# Fitting a nanobody to plastocyanin

The starting design is a nanobody that sits against the loops of its target, plastocyanin from Planococcus koreensis. All structures and effects on binding here are computed predictions, not measurements.

Target sequence: MSSKKFGLMLSAGILMLGACGEETPEAPEAESGAASELLSNGDKTSFVFKEEGEYSIFCEPHPIMEMTVIVEEGADQSGEVAIDIANYAFSENNITVAPGTTIVWTNKEQLEHNVSIK

Starting nanobody: QVQLQESGGGLVQAGGSLRLSCAVSGSGFGILFNGWYRQAPGKQREFVASIYKDGKELYRDSVKGRFTISRDNAKNTVYLQMNSLKPEDTAVYYCNALELSGESYEELYDYWGQGTQVTVSS

Here is the predicted structure of the unmutated complex.
Amino acid sequence: MSSKKFGLMLSAGILMLGACGEETPEAPEAESGAASELLSNGDKTSFVFKEEGEYSIFCEPHPIMEMTVIVEEGADQSGEVAIDIANYAFSENNITVAPGTTIVWTNKEQLEHNVSIK
Amino acid sequence: QVQLQESGGGLVQAGGSLRLSCAVSGSGFGILFNGWYRQAPGKQREFVASIYKDGKELYRDSVKGRFTISRDNAKNTVYLQMNSLKPEDTAVYYCNALELSGESYEELYDYWGQGTQVTVSS
């Protein structure tokens, strides 16, 4: 029974073995109404956040699961940011990132979740 | 304490239909939404459908158009109508409820039924 107040920020050191081709990031751009597929345990999804603003993120099967992404110039976080999904929660409730940041969500539990943008 | 009891499973031929029921007892104002999940042998439990307190429905892509979740608040029962069944739908189906409770509604609990077997023969 308790609020899940701690998230774990996993710094995913992505080893790009064997993917040296001209494969640019294929993350879809974050925009209102976008939603990922359902994620099984260990699956990942990502969105790139190009435009400044505030984005409300939620899990469609479990709408109580929410987090906020703020995109603003000069933010300390940029590049690729990892967020875990577990225990009916995102590992961060709020984050602030620079324009162009890709956020990667990983489902760390058996229950399926997704990432949707209001 | 919330208790969930599934019923309505069974053996059906491909193309057939079944209606699962989930009786919810012991619930109060705290239940946020109900869902159906399924688990086939050797696979992870997967989301099938959910219905939120305000009536919004969500479906796994592979069941959209074939399955319908609904809730009868007077009977405190959640249903899953399964049409056009395929052998791939064979699994134990579990009813789920999420409840927000506690003095300031700060506690989130999940509840699961014991499951009902659905077997779709080809």

Numbering runs sequentially along each chain, not by an antibody scheme. The binder's CDR1 and CDR2 loops cover the target stretch from Glu60 to Ile64, while CDR3 reaches target Tyr88. The framework contributes too: binder Tyr37 hydrogen-bonds to target His62, and binder Arg60 forms a salt bridge with target Glu112. Each step swaps binder residues in the running best.

## Around target Pro61, Pro63 and Tyr88

Problem: Is binding lost with phenylalanine 33 to leucine plus glutamate 107 to tryptophan?

Solution: No, predicted binding improves, and both swaps are kept. In CDR1, Phe33 rested on target Pro63, whereas the smaller Leu33 only grazes Pro61, His62 and Pro63. Position 107 in CDR3 has no lasting contact before or after. The contacts do not explain the gain, and neither swap can be credited alone.

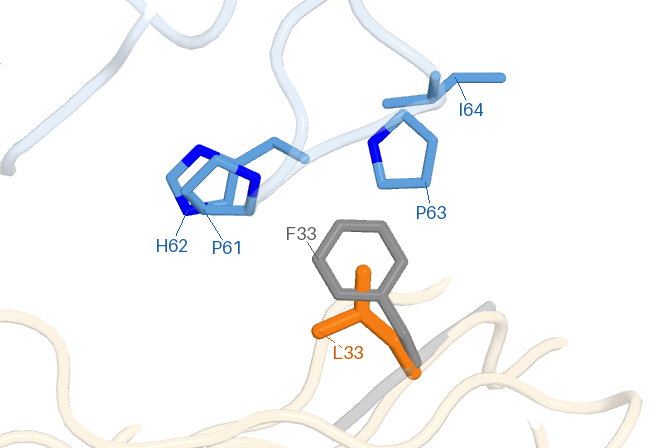
Phenylalanine 33 to leucine, with the old side chain gray, the new one orange, and target Pro61, His62, Pro63 and Ile64 blue. These views use one predicted model apiece and draw its polar contacts as dashes; some don't hold up in repeat predictions, and the text doesn't count them.

Problem: Would you expect aspartate 110 to glutamate to help the binder engage?

Solution: No, it is predicted to hinder engagement greatly, so Asp110 stays. Both CDR3 acids lie against target Tyr88 and hydrogen-bond to it. The unchanged contacts leave the loss unexplained, though the extra methylene may strain the fit.

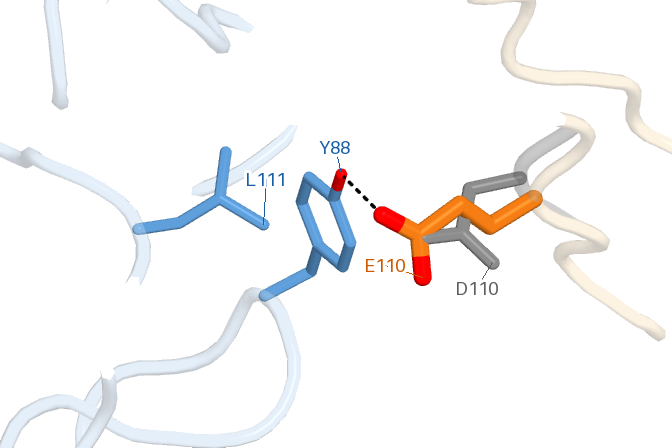
Aspartate 110 to glutamate, with target Tyr88 and Leu111.

Problem: Does serine 50 to threonine weaken the interaction?

Solution: No, the modelled interaction tightens, and Thr50 joins the running best. Either CDR2 residue just brushes target Pro61. Threonine keeps the hydroxyl and adds a methyl, which may fill a small gap or steady the local backbone.

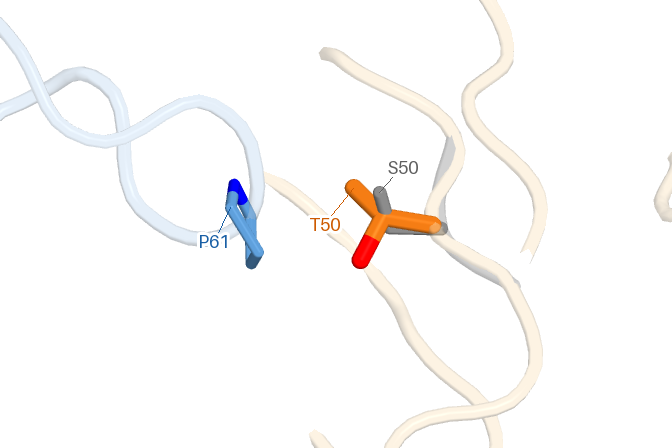
Serine 50 to threonine near target Pro61, with the old binder laid onto the new pose.

Problem: Should leucine 98 to valine be considered a downgrade from the running best?

Solution: Yes, a large predicted downgrade. Leu98 in CDR3 nestles against target His62 and Tyr88, but with valine the binder cannot be placed reliably. The shorter side chain probably fails to reach both rings.

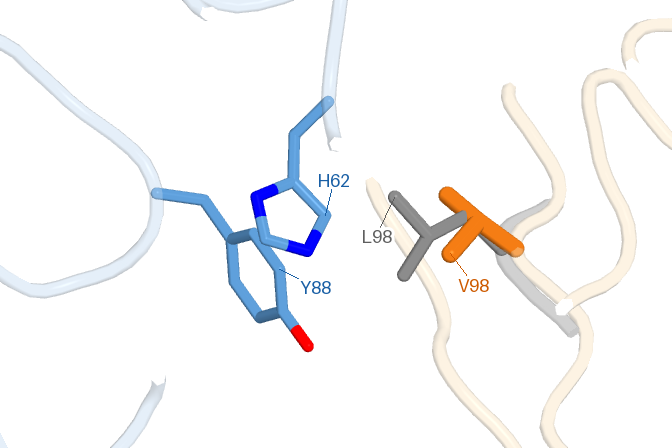
Leucine 98 to valine, laid onto the earlier pose, with target His62 and Tyr88.

## Along CDR2 and CDR3

Problem: Is binding lost with tyrosine 52 to arginine?

Solution: Yes, predicted binding declines steeply. Tyr52 in CDR2 lies on target Pro63 and hydrogen-bonds to the Glu60 backbone, while the arginine variant finds no convincing placement. Aromatic rings stack well on proline, and a flexible, charged chain is likely a poor substitute.

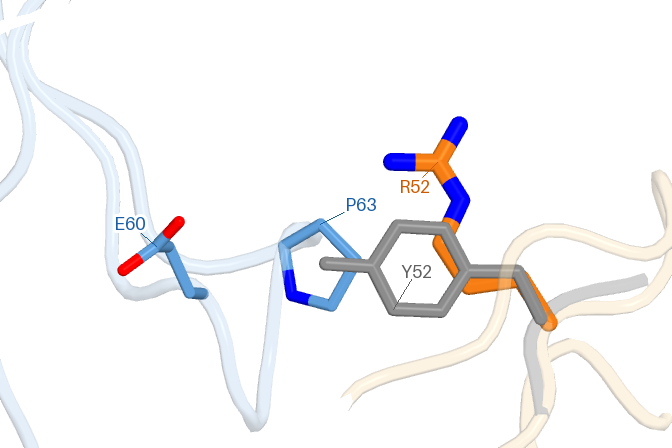
Tyrosine 52 to arginine, laid onto the earlier pose, with target Glu60 and Pro63.

Problem: Would you expect tryptophan 107 to phenylalanine to help?

Solution: No, modelled engagement seems unaffected, and Trp107 remains. Neither ring holds a contact with the target, which suggests that tryptophan is not specifically needed.

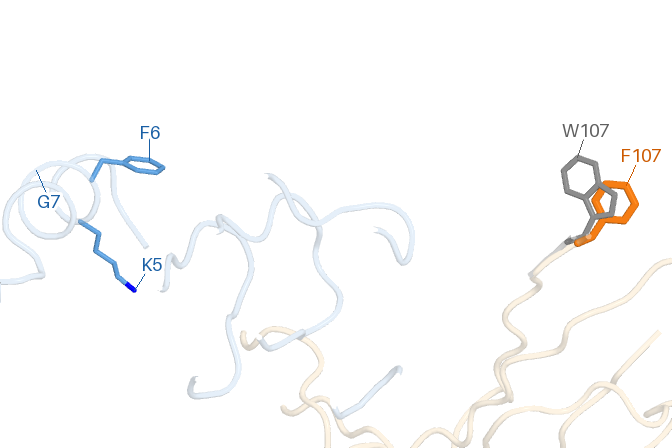
Tryptophan 107 to phenylalanine, with target Lys5, Phe6 and Gly7.

Problem: Does threonine 50 to isoleucine weaken the interaction?

Solution: Yes, it severely weakens the predicted interaction. Thr50 lightly touches target Pro61, whereas isoleucine leaves the binder's position uncertain. Since serine and threonine are both accommodated, the site may need a small side chain, a hydroxyl, or both.

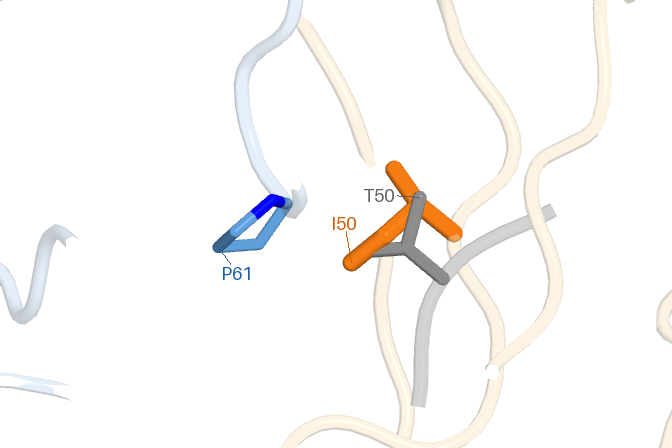
Threonine 50 to isoleucine, with target Pro61.

Problem: Is threonine 50 to proline, paired with glutamate 106 to leucine, a downgrade?

Solution: Yes, the computed downgrade is large. Pro50 loses touch with target Pro61, and Leu106 in CDR3 skims target Asn87 where glutamate had no regular partner. The binder shifts, parting its Leu32, Leu33 and Tyr37 from target Ile64, Pro63 and His62, respectively. Proline may distort the CDR2 backbone, but its effect is not isolated.

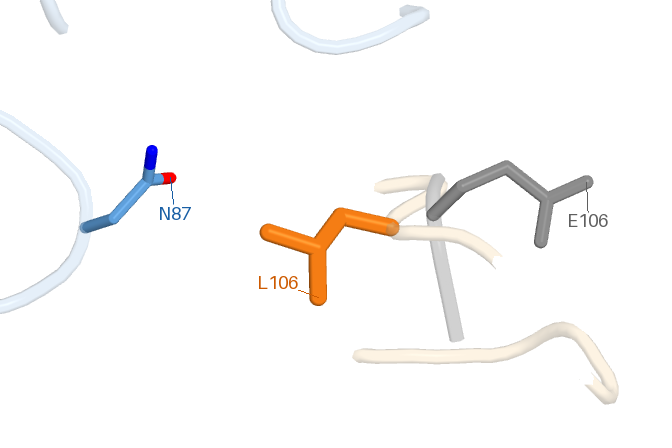
Glutamate 106 to leucine near target Asn87, with the old binder laid onto the new pose.

Problem: Is binding lost with glutamate 106 to aspartate?

Solution: No, predicted binding is preserved, though without a gain Glu106 stays. Neither acid settles against the target, so shortening the chain while keeping its charge plausibly matters little.

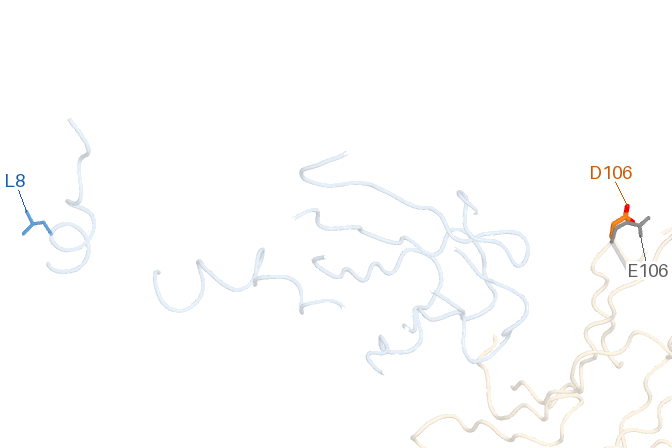
Glutamate 106 to aspartate, with target Leu8.

## Over target His62, Pro63 and Ile64

Problem: Would you expect leucine 98 to tyrosine plus tyrosine 109 to phenylalanine to help?

Solution: No, the pair is expected to hinder engagement badly. Tyr98 gives up leucine's hold on target His62 and Tyr88, and position 109 has no stable contact either way. Binder Leu100 replaces Leu32 against target Ile64. Tyrosine may be too bulky at 98, although the second swap could also contribute.

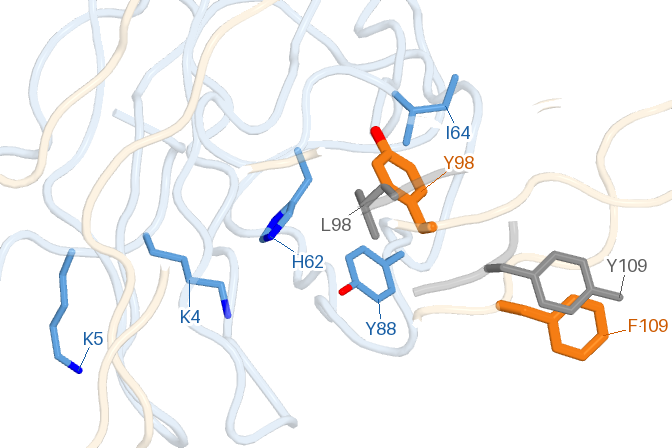
Leucine 98 to tyrosine and tyrosine 109 to phenylalanine, with target residues including His62, Ile64 and Tyr88.

Problem: Does tyrosine 52 to methionine, together with leucine 100 to glutamate, weaken the interaction?

Solution: Yes, the modelled interaction weakens. Met52 still meets target Pro63 but lacks the hydrogen bond to the Glu60 backbone. Glu100 in CDR3 loses leucine's faint touch on target Ile64, and the binder sits differently. The missing hydroxyl, the new charge near a nonpolar residue, or both could be responsible.

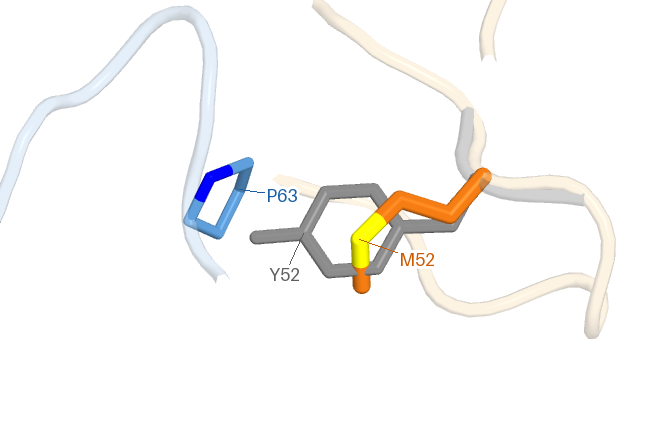
Tyrosine 52 to methionine near target Pro63, with the old binder laid onto the new pose.

Problem: Should leucine 32 to histidine with leucine 98 to aspartate count as a downgrade?

Solution: Yes, a major one in the prediction. His32 in CDR1 lets go of target Ile64. Asp98 leaves target His62, lying instead against Ile64 and Tyr88 and hydrogen-bonding to the latter. As the binder shifts, its Asn34 and Asn96 also bond to Tyr88, but its Asp110 loses that bond and its Leu33 leaves target Pro63. New hydrogen bonds apparently do not make up for the original fit.

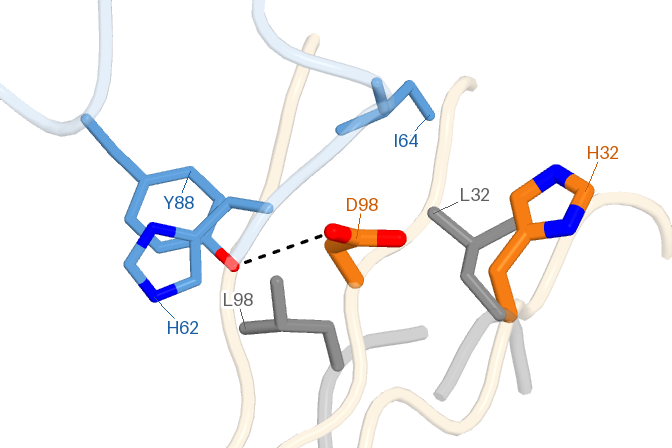
Leucine 98 to aspartate and leucine 32 to histidine, with target His62, Ile64 and Tyr88.

Problem: Is binding lost with leucine 32 to asparagine?

Solution: No, computed binding is about the same, and Leu32 is retained. Asn32 drops the contact with target Ile64, but binder Leu100 takes it up and Leu33 settles on target His62, perhaps compensating. Binder Asp61 also nears the like-charged target Glu37. This tolerance hints that Asp98 was the greater problem in the previous step.

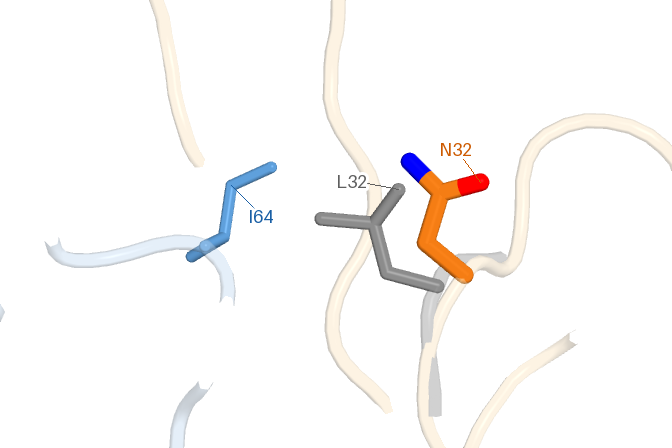
Leucine 32 to asparagine, with target Ile64.

Problem: Would you expect tyrosine 52 to methionine plus leucine 98 to valine to help?

Solution: No, predicted engagement is far poorer. The original residues bridged to target Glu60, Pro63, His62 and Tyr88, and the variant has no dependable placement. Val98 alone had the same effect, so it may be enough to explain this loss.

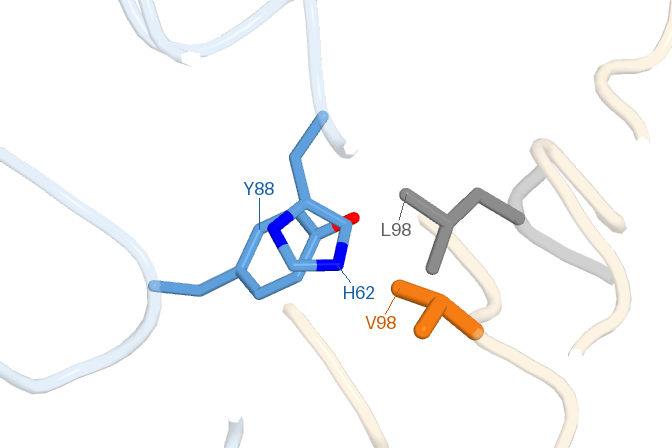
Leucine 98 to valine, with target His62 and Tyr88.

## Beside target Glu60 and Pro61

Problem: Does leucine 58 to phenylalanine weaken the interaction?

Solution: No, the predicted interaction tightens, and the swap is carried forward. Like leucine, the binder's Phe58 in CDR2 presses on target Glu60 and Pro61, and binder Thr50 now gains a hydrogen bond to the Pro61 backbone. The broad ring may seat this loop more snugly against the proline.

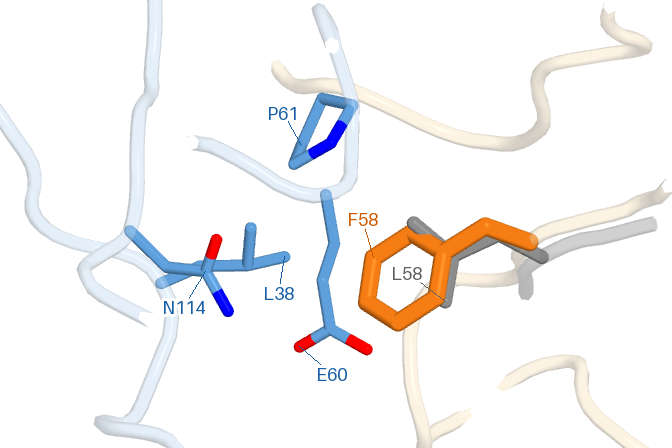
Leucine 58 to phenylalanine, with target Leu38, Glu60, Pro61 and Asn114.

Problem: Is phenylalanine 58 to asparagine a downgrade from the running best?

Solution: Yes, a predicted downgrade, so phenylalanine stays. Asn58 touches target Glu60 and hydrogen-bonds to its backbone but abandons Pro61. The binder shifts: its Tyr52 loses the bond to Glu60, and its Leu33 and Leu98 leave target Pro63 and His62, respectively. Nonpolar cover over Pro61 seems worth more than the new polar bond.

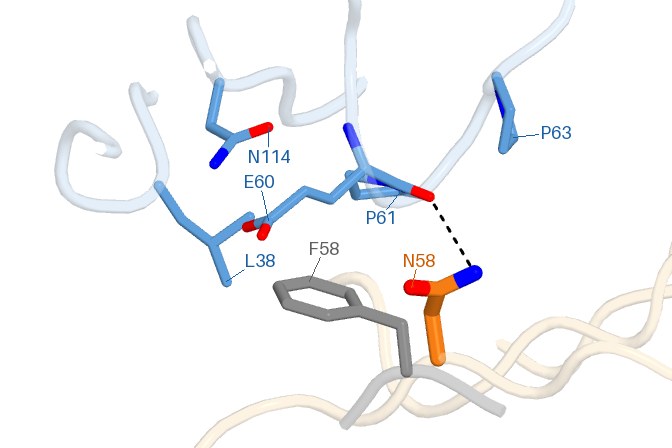
Phenylalanine 58 to asparagine, with target Leu38, Glu60, Pro61, Pro63 and Asn114.

## The whole interface

The best design carries Leu33, Thr50, Phe58 and Trp107. Its interface is confidently modelled, and it is predicted to bind far better than the start.

Final nanobody: QVQLQESGGGLVQAGGSLRLSCAVSGSGFGILLNGWYRQAPGKQREFVATIYKDGKEFYRDSVKGRFTISRDNAKNTVYLQMNSLKPEDTAVYYCNALELSGESYEWLYDYWGQGTQVTVSS

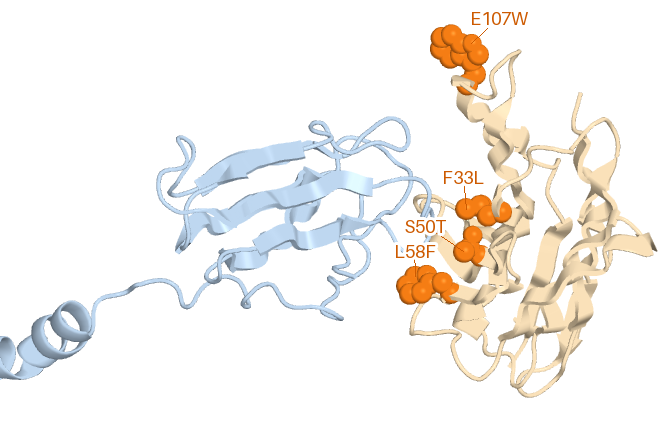
The final complex, with the target pale blue, the binder pale orange and side chains that differ from the start as orange spheres.

The predictions favor a binder that covers the target's Glu60 to Ile64 loop and Tyr88 with closely fitted side chains. In CDR2, that means aromatic Phe58 on target Pro61, Tyr52 on target Pro63, and a small hydroxyl-bearing residue at 50, preferably threonine. In CDR3, it means Leu98 against target His62 and Tyr88, and the short acid Asp110 bonded to Tyr88. Framework Tyr37, Phe47, Arg60 and Trp112 make contacts in both the starting and final designs, though no step tests them.

Binder positions 32, 106 and 107 each tolerate at least one alternative. The predictions disfavor resizing Leu98, lengthening Asp110, or placing isoleucine at 50, arginine at 52 or asparagine at 58. Where a swap trades the established nonpolar packing for new hydrogen bonds, they favor keeping the packing.